The starting design, a 67-residue minibinder, rested two helices against F420-dependent NADP reductase from Methanocaldococcus jannaschii. All structures and binding outcomes described here were computed, not measured.

Target sequence: MKIAILGGTGDQGFGLALRLAKNNKIIIGSRKKEKAEEAAKKAKEILKQRGIEADIIGLENKDAAKEGDVVILSLPYEYTLSTIKQLKEELKGKIVVSIGVPLATAIGDKPTRLLFPPDGSVAEMVQNVLKESKVVSAFQNVCHAVLEDLDNPVDCDILVCGNDEEAKKVVIDLANQIDGVRAIDCGNLEKSRIIEAITPLLIGLNIKYKSKGTGIRITNLEI

Starting sequence: GPSREEIEEFAREQNESLRRNMAKVRRRFQEFGREVGYEGAEEDFQAFYRQAEEYYQRRIEDYEREN

Here is the predicted structure of the unmutated complex.
Amino acid sequence: MKIAILGGTGDQGFGLALRLAKNNKIIIGSRKKEKAEEAAKKAKEILKQRGIEADIIGLENKDAAKEGDVVILSLPYEYTLSTIKQLKEELKGKIVVSIGVPLATAIGDKPTRLLFPPDGSVAEMVQNVLKESKVVSAFQNVCHAVLEDLDNPVDCDILVCGNDEEAKKVVIDLANQIDGVRAIDCGNLEKSRIIEAITPLLIGLNIKYKSKGTGIRITNLEI
Amino acid sequence: GPSREEIEEFAREQNESLRRNMAKVRRRFQEFGREVGYEGAEEDFQAFYRQAEEYYQRRIEDYEREN
Repeated sequence: MKIAILGGTGDQGFGLALRLAKNNKIIIGSRKKEKAEEAAKKAKEILKQRGIEADIIGLENKDAAKEGDVVILSLPYEYTLSTIKQLKEELKGKIVVSIGVPLATAIGDKPTRLLFPPDGSVAEMVQNVLKESKVVSAFQNVCHAVLEDLDNPVDCDILVCGNDEEAKKVVIDLANQIDGVRAIDCGNLEKSRIIEAITPLLIGLNIKYKSKGTGIRITNLEI
Repeated sequence: GPSREEIEEFAREQNESLRRNMAKVRRRFQEFGREVGYEGAEEDFQAFYRQAEEYYQRRIEDYEREN
């Protein structure tokens, strides 16, 4: 499957590229093609050192969005709205994965606090702008440091929500490709209001206990 | 709980943070818009500014309730 990661030169998007590249073609997107190509070259080198020949390329965000079958939005919260407004046509009919969290860092405040999106969540904002796309919320509760640590499985459940059942299933299957992950269907897209709030909780725990990337597991759940 | 004077000082601090931080955020929106040829940057910033206003207002209200 072709997976485009818009803003994939950032830590979270790059970590996802590394983990998903074993089974998929990855298209790293950036505002500048050259930065995307440099990130793609770096990701391929990292994976080659571990015996994985990955198909990774870099493109400008618009071209990456057009090329991908699934498009992951790995953009800072404050730039997400303008970017998706410009890419409505490229994203039409596609599965769009929202990984964003409305952290107060977007206004220069702490990463342990949240802004209050009028749409309810970042994912819902994305869906309200991209009316012809199938928006799925996922990956907010896994940090880049854990994703980038390729020598270890990712010890967490990934919580997935969305309104289109087939799109949600595709994203669940992608998340389950990540070693150590169990992806969980958490219902419709409005659940992202809760799921996105887990990120600042985990950041706060990492700081308080000097941890290298806390995660969550839903106990007593058989799926 | 905080005195009236402490609440007023906290509110001034929050309002100053709002002004300072939003000046930086506005520049980021404008720079991004120019870089990608997007003309909606000011409108998007104003919508974002309203979120920031609510954020700081809730911080002030929470501080007042601590007594």

On the binder's first helix, Arg28 and Glu35 formed salt bridges with target Glu78 and Arg31, while Phe32 lay against target Arg31, Tyr79 and Ser82. Tyr38, in the connecting loop, met the target helix around Lys85. The second binder helix brought Phe48 and Tyr55 against target Ile107 and Leu115.

Design 1 changed valine 25 to tyrosine and glutamate 35 to tyrosine, and in simulations was predicted to bind far less favorably than the starting baseline. Val25 had only grazed target Ala106 and Ile107. Added bulk there, or loss of the salt bridge to target Arg31, may have been responsible, but no reliable pose emerged.

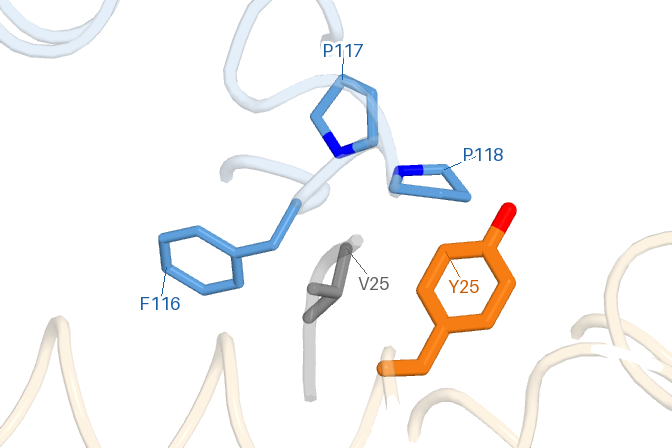
Valine 25 (gray) to tyrosine (orange), with target Phe116, Pro117 and Pro118 (blue) and the old binder overlaid on the new pose. Throughout, dashed lines are the polar contacts of just the one model drawn; a bond that most other predictions lack is treated as absent in the text.

Given phenylalanine 29 to leucine and glutamine 51 to valine, design 2 was expected to fall far short of the baseline. The mutations removed a ring that had rested on target Glu78 and an amide that had hydrogen-bonded to target Tyr77. The binder's new placement was too uncertain to interpret.

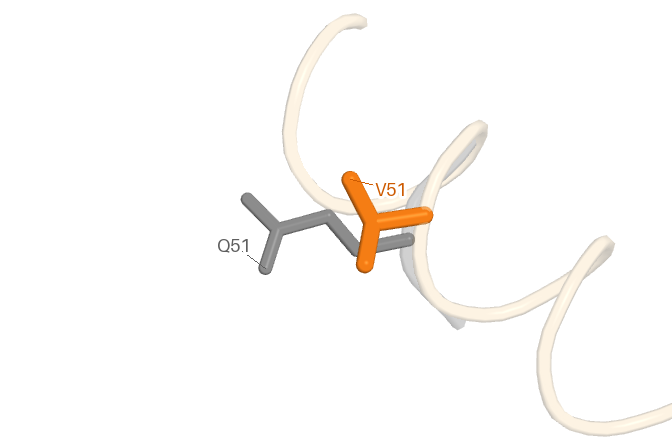
Glutamine 51 to valine, with the old binder overlaid on the new pose.

Design 3, with phenylalanine 32 to isoleucine, glutamate 54 to alanine and arginine 58 to leucine, was flagged for a predicted affinity loss. Ile32 still touched target Arg31 and Tyr79 but no longer Ser82. Leu58 kept contact with target Phe116, whereas Ala54 lost it, and binder Arg28 moved its hydrogen bond from the target's Ala106 backbone to Tyr79. Reduced packing was a plausible cause.

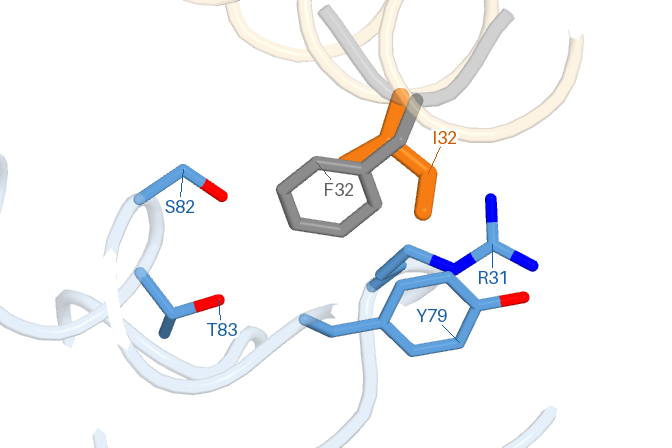
Phenylalanine 32 to isoleucine, with target Arg31, Tyr79, Ser82 and Thr83.

Following tyrosine 38 to glutamine, aspartate 44 to glutamine and arginine 58 to phenylalanine, design 4 was predicted to bind far less tightly. Tyr38 had covered target Ser82, Lys85 and Gln86, Asp44 had paired with that lysine, and Arg58 had leaned on target Phe116. Losing both ring and charge around the lysine may have mattered, although the new contacts could not be established.

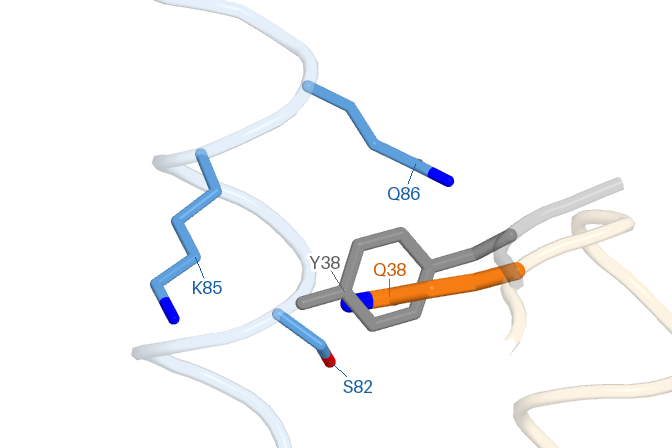
Tyrosine 38 to glutamine, with target Ser82, Lys85 and Gln86.

In design 5, glutamate 5 to alanine, glutamate 9 to alanine and phenylalanine 32 to leucine sharply lowered modelled binding, leaving no dependable pose. Neither glutamate had steadily touched the target, which pointed to the lost ring, though the altered charge could also have contributed.

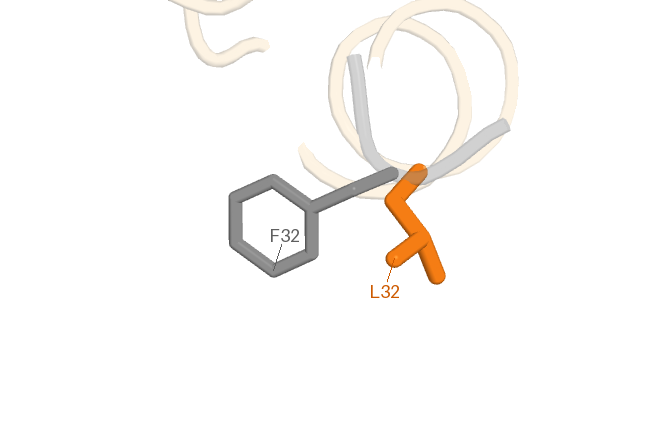
Phenylalanine 32 to leucine, with the old binder overlaid on the new pose.

Design 6 combined asparagine 21 to arginine, methionine 22 to serine and phenylalanine 32 to glycine. Relative to the baseline, predicted affinity was greatly lowered, and the binder could not be placed reliably. Asn21 and Met22 had both contacted target Ile107, the former also bonding to its backbone. Serine offered less nonpolar surface, while glycine removed the ring and may have weakened the helix.

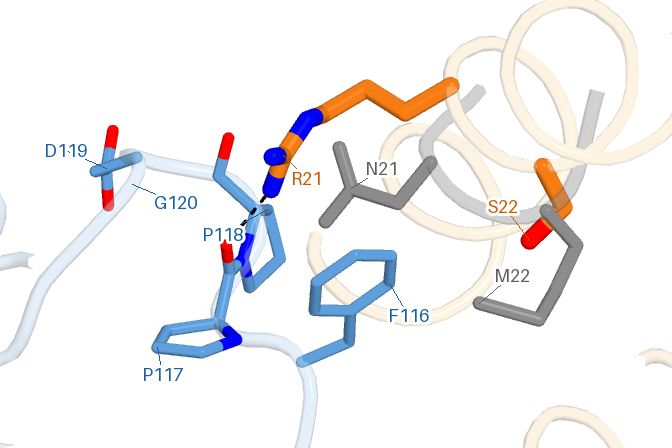
Asparagine 21 to arginine and methionine 22 to serine, with target Phe116 through Gly120 and the old binder overlaid on the new pose.

Design 7 changed phenylalanine 32 to tyrosine, valine 36 to threonine and glutamate 54 to alanine, and in simulations was predicted to bind more favorably, becoming the baseline. Tyr32 preserved the ring's packing and added hydrogen bonds to target Thr83 and Gln86. Thr36 only brushed target Arg31 and Gln86, which valine had engaged, and Ala54 lost target Phe116. The new tyrosine hydroxyl was therefore the likeliest benefit, though it was not tested alone.

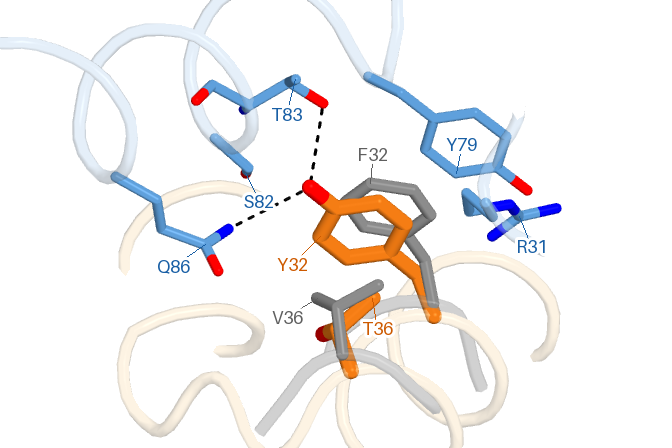
Phenylalanine 32 to tyrosine and valine 36 to threonine, with target Arg31, Tyr79, Ser82, Thr83 and Gln86.

Given tyrosine 38 to glutamine and aspartate 44 to leucine, design 8 was expected to bind far more weakly than the baseline. Gln38 stayed against target Ser82 and Gln86 and hydrogen-bonded to the latter, while binder Tyr32 lost its own bond there. Leu44 lay against target Leu81, Ser82 and Lys85 but could not reproduce aspartate's hydrogen bond to the serine or salt bridge to the lysine. New polar contacts from binder Thr36 and Arg59 apparently did not compensate.

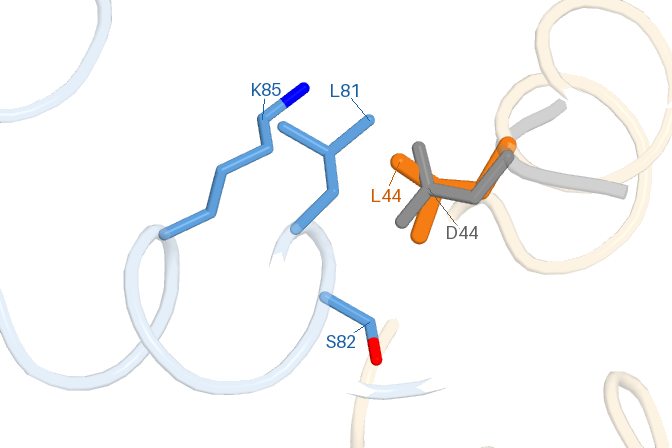
Aspartate 44 to leucine, with target Leu81, Ser82 and Lys85.

Design 9, with threonine 36 to valine and tyrosine 55 to aspartate, was flagged for a large predicted affinity loss and gave no trustworthy pose. Valine had been accommodated at the start, so suspicion fell on position 55. Its tyrosine had spanned target Ala104, Ile107 and Arg113 through Leu115 and hydrogen-bonded to target Asp109. Aspartate would forfeit much of that packing and might repel Asp109.

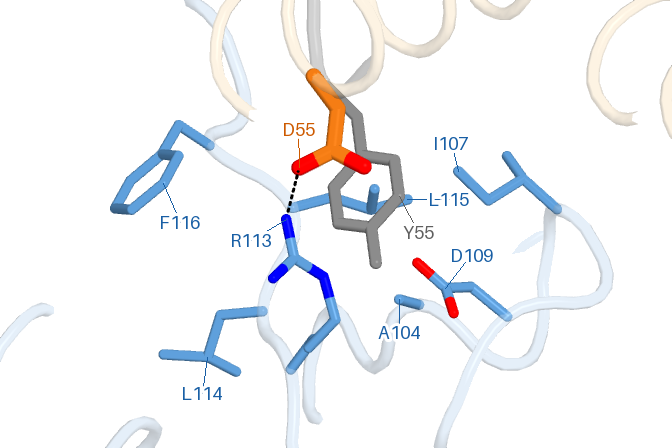
Tyrosine 55 to aspartate, with target Ala104, Ile107, Asp109 and Arg113 through Phe116.

Following tyrosine 32 to phenylalanine and glutamine 51 to valine, design 10 was predicted to bind less tightly. Phe32 packed as before but lacked the hydrogen bonds to target Thr83 and Gln86. Val51 touched target Leu115, giving up the bond to target Tyr77 and contact with Pro118. Either polar loss could have contributed.

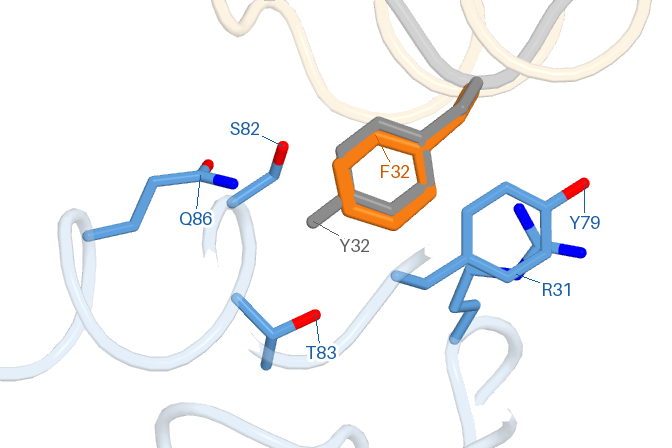
Tyrosine 32 to phenylalanine, with target Arg31, Tyr79, Ser82, Thr83 and Gln86.

In design 11, serine 3 to leucine, threonine 36 to glutamate and alanine 54 to valine slightly raised modelled binding, and all were carried forward. The longer, acidic Glu36 formed a salt bridge with target Arg31, and Val54 restored the contact with target Phe116 that alanine had lacked. Both could have helped, whereas Leu3 made no stable target contact.

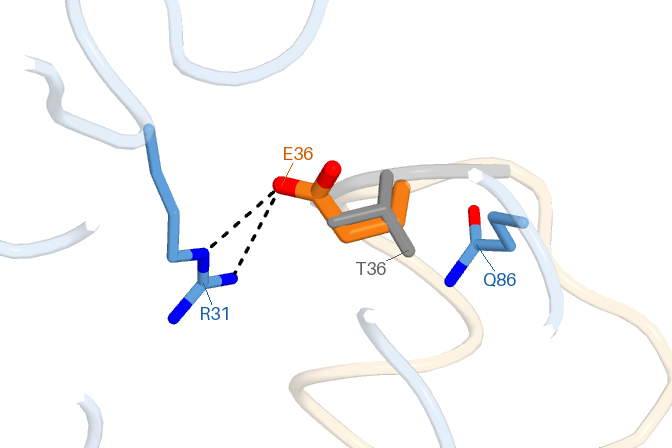
Threonine 36 to glutamate, with target Arg31 and Gln86.

Design 12 combined arginine 4 to serine and phenylalanine 48 to leucine. Predicted affinity was raised, making this the new baseline. Position 4 remained outside the interface. Phe48 had touched target Tyr77, Glu78, Ala106, Ile107 and Leu115, of which Leu48 kept only Ile107. Binder Glu43 gained a salt bridge to target Lys85, but other contacts disappeared, including the bond from binder Tyr32 to target Thr83. The contacts did not readily explain the gain.

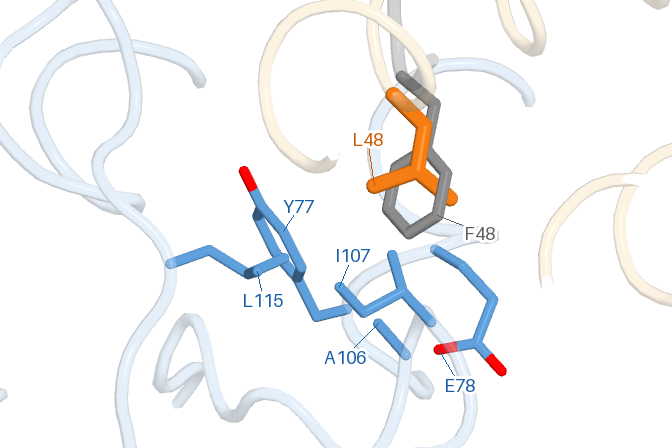
Phenylalanine 48 to leucine, with target Tyr77, Glu78, Ala106, Ile107 and Leu115.

Design 13 changed isoleucine 7 to valine, tyrosine 32 to leucine and glutamine 51 to valine, and in simulations was predicted to bind about as favorably as the baseline, which was retained. Position 7 stayed off the interface. Leu32 kept only target Tyr79, and Val51 exchanged target Tyr77, Pro117 and Pro118 for Leu115. New hydrogen bonds from binder Arg28 to target Tyr79 and Ala106, and from the binder's Glu36 backbone to target Arg31, may have offset the losses.

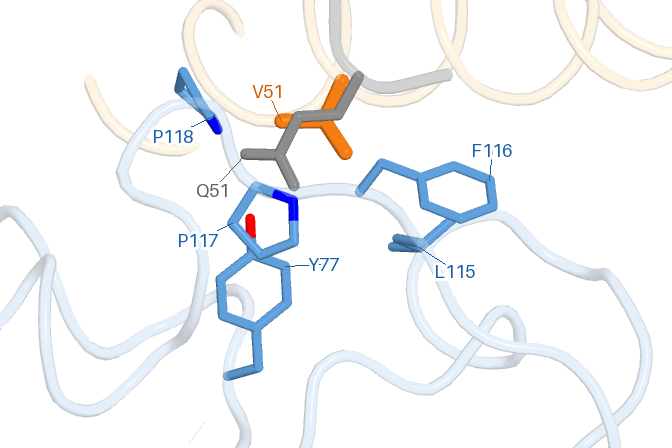
Glutamine 51 to valine, with target Tyr77 and Leu115 through Pro118.

Given only tyrosine 32 to leucine and glutamine 51 to valine, design 14 was expected to roughly equal the baseline and was not adopted. Both residues made the same contacts as in design 13, and the same new hydrogen bonds appeared, suggesting that position 7 mattered little. Each mutation had earlier featured in poorer designs, so any cost probably depended on the surrounding sequence.

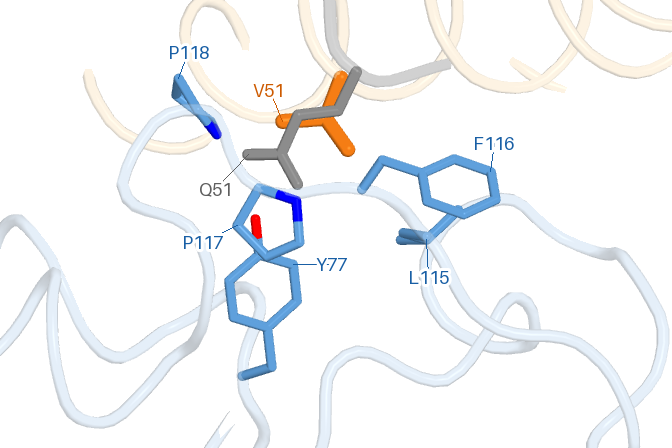
Glutamine 51 to valine, shown with target Tyr77, Leu115, Phe116, Pro117 and Pro118.

Design 12 was the best overall, with a confidently modelled interface and far better predicted binding than the start. It differed from the starting binder in carrying Leu3, Ser4, Tyr32, Glu36, Leu48 and Val54.

Final sequence: GPLSEEIEEFAREQNESLRRNMAKVRRRFQEYGREEGYEGAEEDFQALYRQAEVYYQRRIEDYEREN

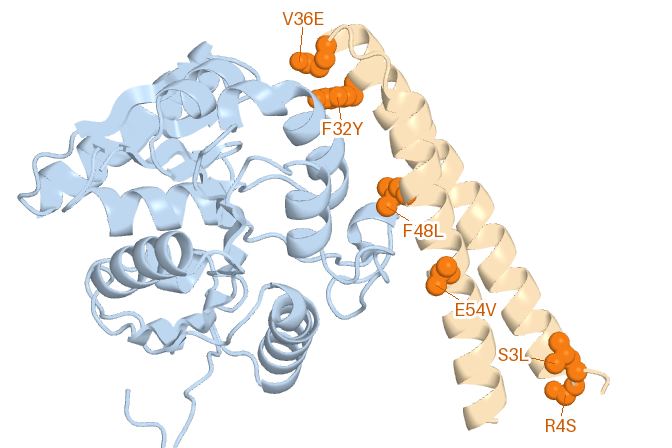
The final complex, with the target pale blue, the binder pale orange and side chains that differ from the start as orange spheres.

Overall, the predictions favored nonpolar cover for target Ile107, supplied by binder Met22, Leu48, Ala52, Tyr55 and Tyr56, with no ring needed at 48. Binder Val54 and Arg58 extended the packing to target Phe116. Elsewhere they favored complementary charges: binder Arg28 for target Glu78, glutamates at 35 and 36 for target Arg31, and acidic residues at 43 and 44 for target Lys85. Tyrosine at 32 and glutamine at 51 combined packing with hydrogen bonding, although leucine and valine together were tolerated there in the final background. The predictions disfavored designs that put aspartate at 55 or a bulky ring at 25, replaced Tyr38 while neutralizing Asp44, or shrank position 32 in the starting background. Because every design carried multiple mutations, these preferences at single positions remained inferences.